# Fitting a nanobody to an ASCH domain-containing protein

This site poses a mixed chemical problem. Methionine, tryptophan and alanine offer greasy surface, while nearby glutamates and exposed backbone groups need polar partners if they are to be shielded from water. A binder has to satisfy both within a small area.

The target is an ASCH domain-containing protein, possibly just one domain of it: MSKAVLLSIRPNWCKMIWAGMKEVEVRKTRPTLETPFKAYIYCTGHDGWVMKSPKAGVQKMDSRVIGEFTCDKIDKLVHVGMMGSIEPPKLQIVTPDLWYKPADELLQAACLTEAEAEKYLKGGDGYGWHISDLRIYDRPRKLQELTGLRNTRFGMEPVEITRPPQSWGYVREL

The starting binder is a 113-residue nanobody: DVQLVESGGGLVQPGGSLRLSCAASESLSSIRAVAWYRQGPGEQRELVAVIGLYDATIYADSVKGRFTISRDNAKNMVYLLMSNLRPEDTAVYYCNRFHRTPWGQGTQVTVSS

Predicted structure:
Amino acid sequence: MSKAVLLSIRPNWCKMIWAGMKEVEVRKTRPTLETPFKAYIYCTGHDGWVMKSPKAGVQKMDSRVIGEFTCDKIDKLVHVGMMGSIEPPKLQIVTPDLWYKPADELLQAACLTEAEAEKYLKGGDGYGWHISDLRIYDRPRKLQELTGLRNTRFGMEPVEITRPPQSWGYVREL
Amino acid sequence: DVQLVESGGGLVQPGGSLRLSCAASESLSSIRAVAWYRQGPGEQRELVAVIGLYDATIYADSVKGRFTISRDNAKNMVYLLMSNLRPEDTAVYYCNRFHRTPWGQGTQVTVSS
Repeated sequence: MSKAVLLSIRPNWCKMIWAGMKEVEVRKTRPTLETPFKAYIYCTGHDGWVMKSPKAGVQKMDSRVIGEFTCDKIDKLVHVGMMGSIEPPKLQIVTPDLWYKPADELLQAACLTEAEAEKYLKGGDGYGWHISDLRIYDRPRKLQELTGLRNTRFGMEPVEITRPPQSWGYVREL
Repeated sequence: DVQLVESGGGLVQPGGSLRLSCAASESLSSIRAVAWYRQGPGEQRELVAVIGLYDATIYADSVKGRFTISRDNAKNMVYLLMSNLRPEDTAVYYCNRFHRTPWGQGTQVTVSS
């Protein structure tokens, strides 16, 4: 059984992903899956967003699974302060060798200002999910075309998806 | 490695126009989003404009209505048309993949009477 992730993303951020400008999605948590893993994008809301598909004509994008990508890397984000400074701690990436580096390029790739990132994270840890091999569907899929997965003491079990996840959830790979 | 090379800078009078060019070594569809940045004397680099897939664009507030970013996929070129130039637009202008470093050589734009 191949596990994947379904991400709920608001329309304005979905448009940035679709345009190729947003290459990182920032979340408060990450799956236990090792990278790389498959992720599906559910565009939330009723924004009225349509896309002109070359093969399928005008397509409704909101309230649809609009595409998929490979998450090939996840950066852990932490807040780091300077001793003696009155400035608030700054968001930084934890490197694999346990150093810190600035998150400026990551936040730019996420199409987030520092203020937006702080409003979302509220001083807590974060995870930058890198988007690679993005595929936007010619015909966006309905949520019910995916099968959810629930972890039980007997392993992962399929479940019907009746509503989008609040942030993200496990699904069977299509 | 993708290479992006800037050109078209020069000296121009206030209120004038100038078009910068950004030549890409690969197709613009594989590059996805290209940005123009600028750095004035003693200043930090700032984002000027971005163009992505499907002609999606973003402009810094300081240049909205005056600058236009565009692309020519057949020529692998990104352009920045700068109109109604002001002395504060004087800077070295760089094009690169959006959110990437290091910068290239850049092209100098000087706005002076």

Numbering runs sequentially along each chain, without an antibody scheme. All structures and binding effects here are computed, and none is measured. Each step makes replacements in the reference, the best design so far, and is compared with it.

## CDR1 and CDR2 around the target's A19 and G20

Step 1 is R32→K. The binder's R32, in CDR1, lies against the target's G20 and E23 and forms a salt bridge with E23. Does the lysine variant hold on to the target more tightly?

Prediction: Seemingly yes, and it becomes the reference. K32 only grazes G20, and the salt bridge is gone, so the contacts do not explain the gain. The binder's R100 also pairs with E23 in the starting design, which may make R32 dispensable.

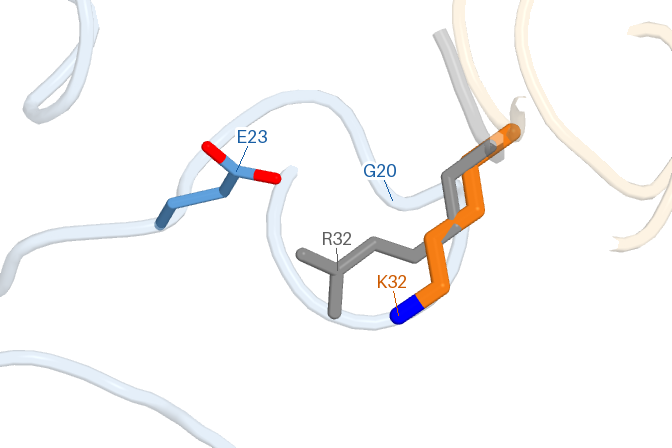
R32→K beside the target's G20 and E23, with the old side chain gray, the new one orange and target residues blue. Here and below, any dashes link polar atoms that lie close in one sampled model; the description keeps to bonds found in a majority of the models.

Step 2 combines L53→R and D55→E in CDR2. L53 rests on the target's A19, and their backbones share a hydrogen bond; D55 has no lasting contact. In the model, does this pair tighten or loosen the complex?

Prediction: It loosens the complex greatly, and the reference stands. The variant cannot be placed reliably on the target. A charged arginine may be a poor cover for alanine's methyl group, though either replacement could be responsible.

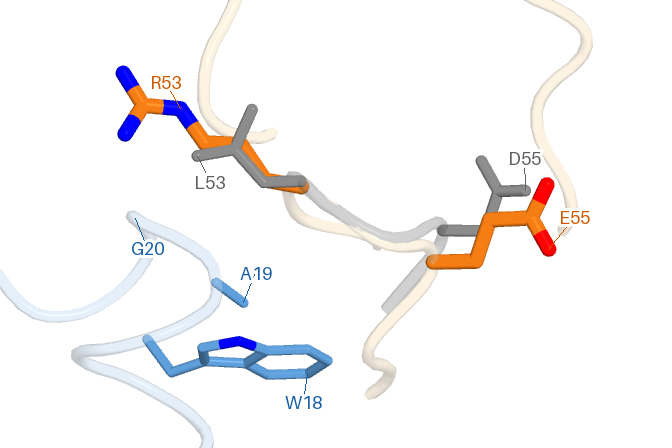
L53→R and D55→E near the target's W18, A19 and G20.

## CDR3 and position 58 around the target's M21

Step 3 is H99→Y in CDR3. H99 hydrogen-bonds to the backbone of the target's M21 and Q108 and leans on Q108 and A109. Say we engineer tyrosine here: gain, loss, or no real change in binding?

Prediction: A large loss, so H99 stays. Y99 still lies against Q108 and A109 but gives up the backbone hydrogen bonds. The compact histidine ring probably reaches polar groups that the longer tyrosine cannot satisfy.

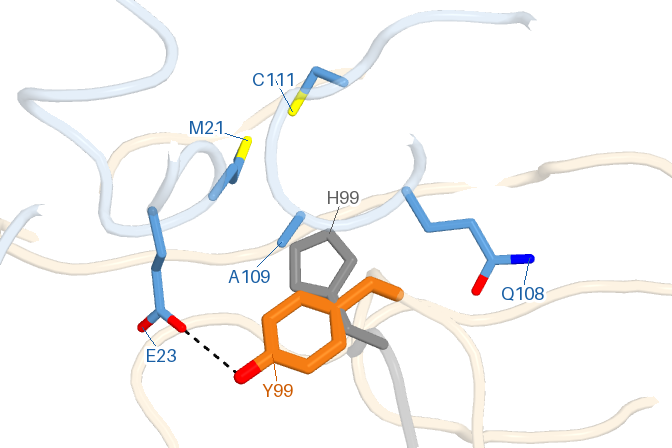
H99→Y among the target's M21, E23, Q108, A109 and C111.

Step 4 pairs I58→R in CDR2 with F98→H in CDR3. Both old side chains are hydrophobic and touch the target's M21. Does this variant grip more tightly?

Prediction: Seemingly yes, and both replacements enter the reference. R58 lies along the target's C111, hydrogen-bonds to its backbone and forms a salt bridge with E116. H98 hydrogen-bonds to the backbone of M21 and Q108. Both appear to trade greasy contact for well-matched polar bonds, but their shares of the gain cannot be separated.

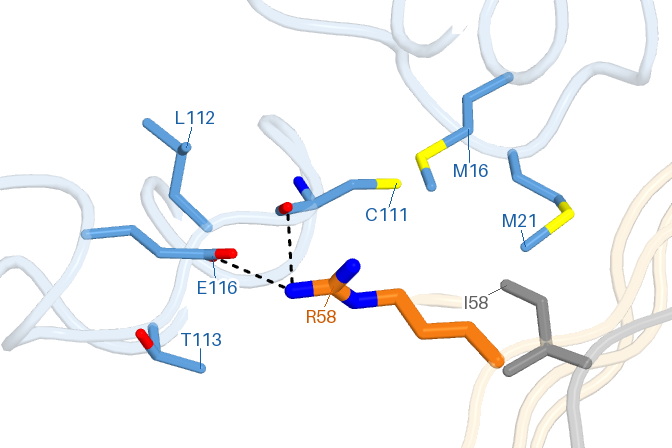
I58→R with the target's M16, M21, C111, L112, T113 and E116.

Step 5 makes H99→Y together with T101→G. In the present reference, H99 hydrogen-bonds to the target's E23 and touches E23 and A109, while T101 has no regular partner. Does the modelled complex tighten or loosen?

Prediction: It tightens, and both replacements are kept. Y99 preserves the E23 hydrogen bond and lies against Q108 and A109; G101 makes no steady contact. Why the reversal from step 3? With H98 now serving the target's backbone, position 99 is plausibly free to carry a larger ring. Glycine may also help the loop adjust.

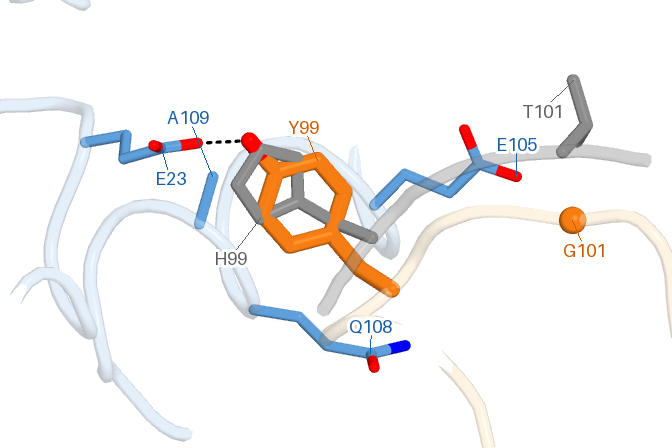
H99→Y and T101→G near the target's E23, E105, Q108 and A109.

## The hydrophobic patch at the target's W18, A19 and M21

Step 6 is Y54→F in CDR2, where tyrosine rests against the target's W18 and A19. Suppose we remove its hydroxyl in this way: gain, loss, or no real change?

Prediction: A large loss, and Y54 stays. F54 touches the same residues, so the contacts leave this unexplained. The hydroxyl may support the loop's shape or interact with water.

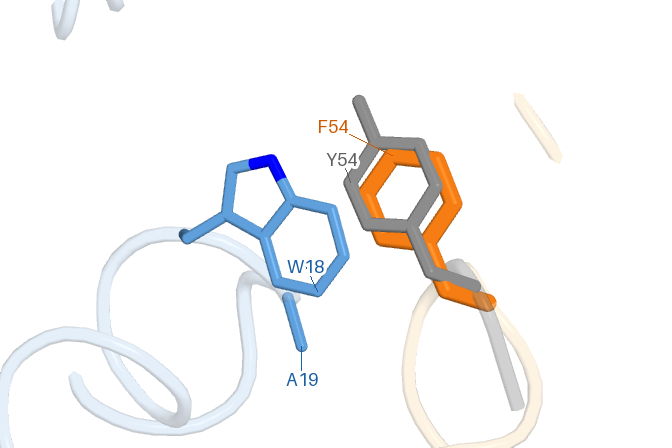
Y54→F against the target's W18 and A19.

Step 7 combines T57→W in CDR2 with H98→M in CDR3. T57 only brushes the target's M21, while H98 hydrogen-bonds to that residue's backbone. Does the variant hold on more tightly?

Prediction: Seemingly not; its grip loosens sharply, and it is set aside. W57 still only brushes M21, and M98 makes glancing contact with M21 and Q108. Methionine's side chain cannot donate histidine's hydrogen bond, a likely cost, although the bulky tryptophan may contribute too.

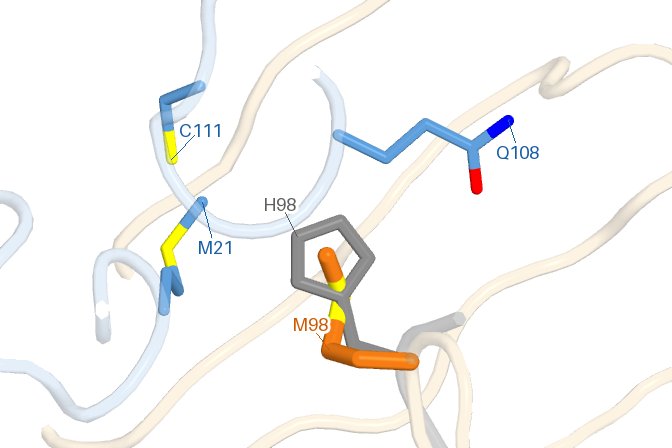
H98→M near the target's M21, Q108 and C111.

Step 8 pairs A33→L in CDR1 with T57→A. A33 sits directly against the target's M21, which T57 skims. In the model, do these replacements tighten or loosen the complex?

Prediction: They loosen it greatly, and neither is kept. No dependable bound arrangement emerges. Leucine may overfill a space that suits alanine, but the loss of threonine could also matter, since both variants that change position 57 fare badly.

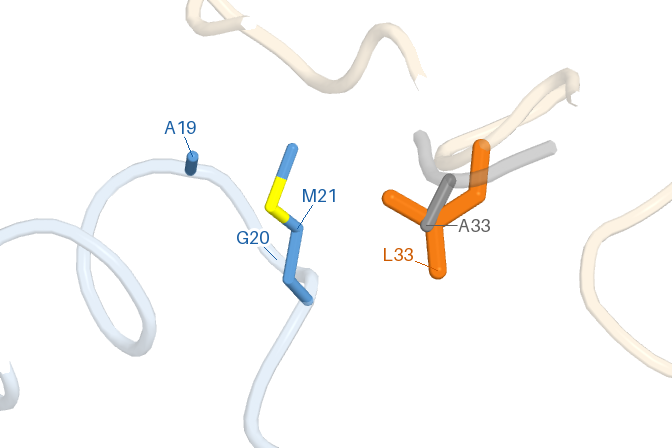
A33→L beside the target's A19, G20 and M21.

Step 9 makes L53→E and Y54→L. L53 touches the target's A19 and bonds to it backbone to backbone, and Y54 covers W18 and A19. Say we engineer both: gain, loss, or no real change?

Prediction: A large loss, leaving the reference as it is. The model finds no convincing way to seat this variant. As in step 2, a charge lands beside a nonpolar surface, and here an aromatic ring disappears as well. Either could disrupt the fit.

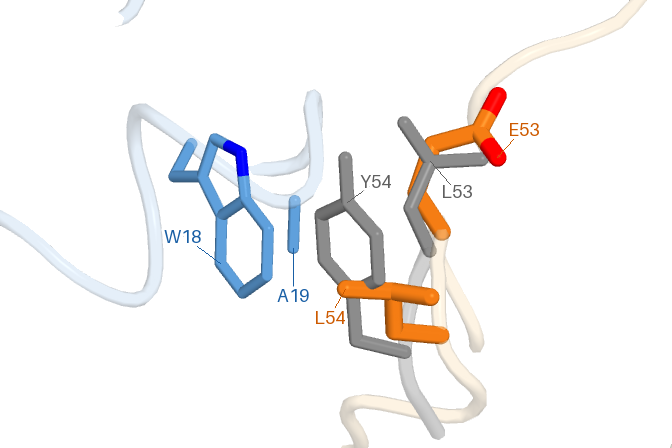
L53→E and Y54→L by the target's W18 and A19.

## CDR2, CDR3 and the target's glutamates, with a visit to CDR1

Step 10 combines A56→V in CDR2 with Y99→R. A56 just reaches the target's A19 and M21; Y99 hydrogen-bonds to E23 and lies against Q108 and A109. Does this variant grip more tightly?

Prediction: Seemingly not; its grip stays similar, and the reference is retained. V56 nestles against W18, A19 and M21. R99 forms a salt bridge with E23 and touches A109 but leaves Q108, which also loses its hydrogen bond from the binder's framework residue Y37. Gains and losses may cancel.

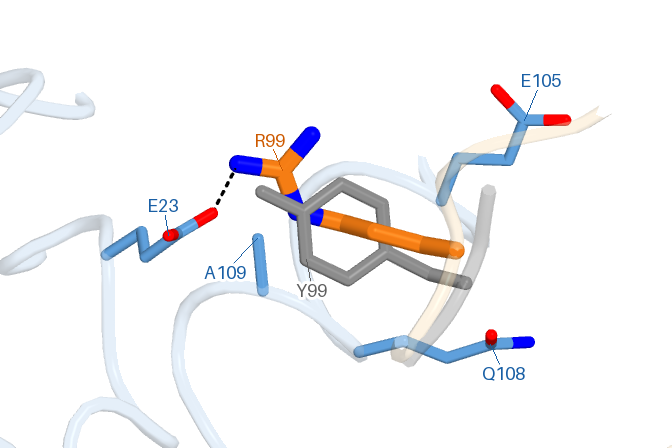
Y99→R with the target's E23, E105, Q108 and A109.

Step 11 pairs R58→K with Y99→F. R58 touches the target's M16 and C111, hydrogen-bonds to the C111 backbone and pairs with E116. Y99 bonds to E23 and rests on Q108 and A109. Does the modelled complex tighten or loosen?

Prediction: It loosens, and the pair is dropped. K58 reproduces arginine's contacts, and the binder's L47 now meets Q108. F99 stays against Q108 and A109 but has no hydroxyl for E23. That missing hydrogen bond is the likelier cause, though it is not tested alone.

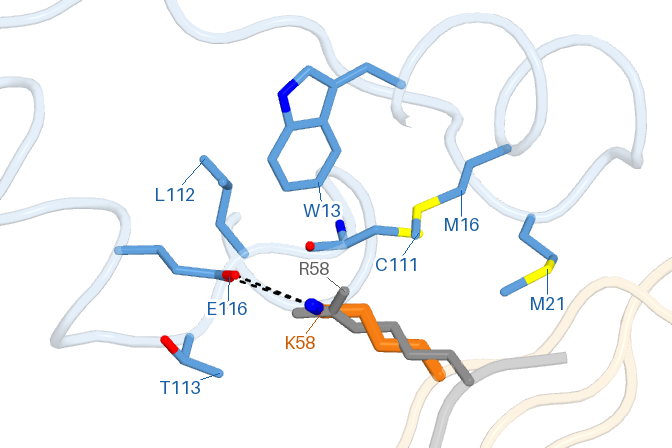
R58→K among the target's W13, M16, M21, C111, L112, T113 and E116.

Step 12 is S29→A, at a CDR1 position with no sustained target contact. If we engineer this in, is there a gain, a loss, or no real change?

Prediction: No real change, so S29 remains. A29 does not engage the target either, and the serine hydroxyl presumably matters little to the interface.

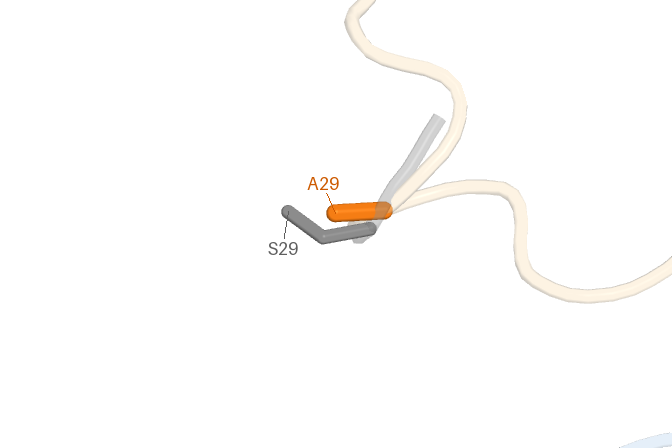
S29→A, with no target residue close enough to be drawn.

Step 13 brings A56→V and R58→K together. A56 lightly touches the target's A19 and M21, while R58 meets M16, C111 and E116. Does this variant hold on more tightly?

Prediction: Seemingly yes, and it becomes the reference. V56 fits against W18, A19 and M21. K58 lies less against C111 but keeps the backbone hydrogen bond, the M16 contact and the E116 salt bridge. Valine plausibly fills spare hydrophobic space, though neither replacement is isolated. Each has appeared before alongside a change at position 99, which may have masked a benefit.

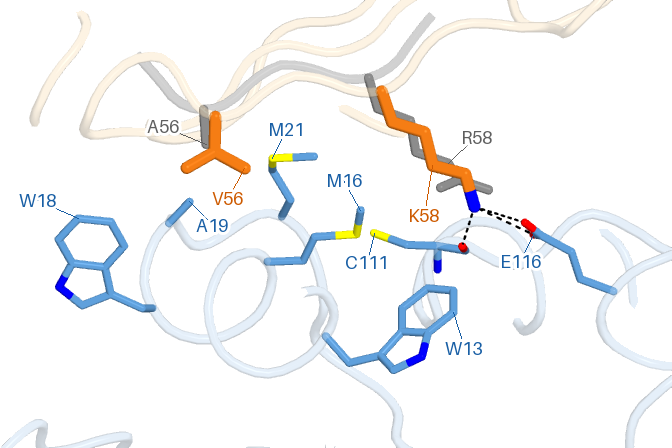
R58→K and A56→V with the target's W13, M16, W18, A19, M21, C111 and E116.

Step 14 combines G52→N in CDR2 with Y99→W. G52 skims the target's A19 and M21, and Y99 bonds to E23 while covering Q108 and A109. In the model, does the complex tighten or loosen?

Prediction: It loosens greatly, and the reference stands. The variant's position on the target is too uncertain to read contacts from. Both replacements add bulk, so crowding at either position is plausible, and losing glycine could also strain CDR2.

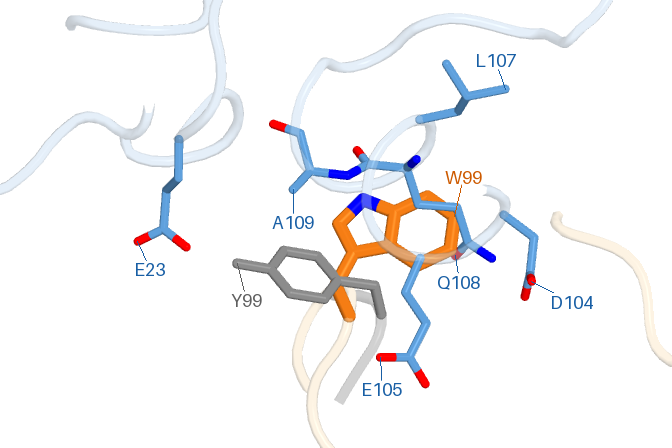
Y99→W, with the variant laid onto the earlier design's pose, near the target's E23, D104, E105, L107, Q108 and A109.

Step 15 is Y99→G alone, removing the side chain that meets the target's E23, Q108 and A109. Say we engineer this: gain, loss, or no real change?

Prediction: A loss, so Y99 stays. G99 has only faint contact with E105 and Q108. Tyrosine probably contributes through both its ring and its hydroxyl, and glycine supplies neither.

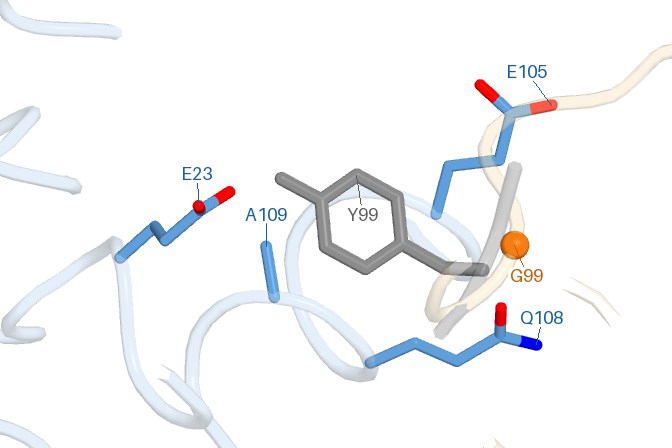
Y99→G near the target's E23, E105, Q108 and A109.

## The whole interface

The best design comes from step 13 and carries R32→K, A56→V, I58→K, F98→H, H99→Y and T101→G. It is predicted to bind far better than the start, with a confidently modelled interface.

Its sequence is: DVQLVESGGGLVQPGGSLRLSCAASESLSSIKAVAWYRQGPGEQRELVAVIGLYDVTKYADSVKGRFTISRDNAKNMVYLLMSNLRPEDTAVYYCNRHYRGPWGQGTQVTVSS

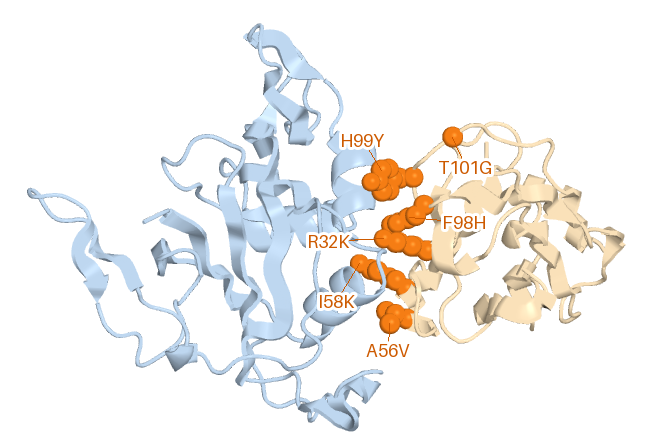
The final complex, with the target pale blue, the binder pale orange and side chains that differ from the start shown as orange spheres.

What does this target want from a binder? The predictions favor a snug, largely nonpolar cover for the target's W18, A19 and M21, supplied by the binder's A33, V50, L53, Y54 and V56, with L53 also bonding backbone to backbone with A19.

Around that patch, they favor specific polar partners. A long, positive side chain at binder position 58 reaches the target's E116 and the C111 backbone. Histidine at 98 serves the backbone of M21 and Q108. With that histidine present, and alongside G101, tyrosine at 99 bonds to E23 and covers Q108 and A109. The binder's R100 pairs with E23, and its Y37 bonds to Q108.

The predictions argue against removing the Y54 hydroxyl, stripping the side chain from position 99, or installing Y99 while position 98 is still phenylalanine. Paired replacements also cast suspicion on charge at 53, extra bulk at 33 or 52, changes to T57, and loss of hydrogen bonding at 98 or 99.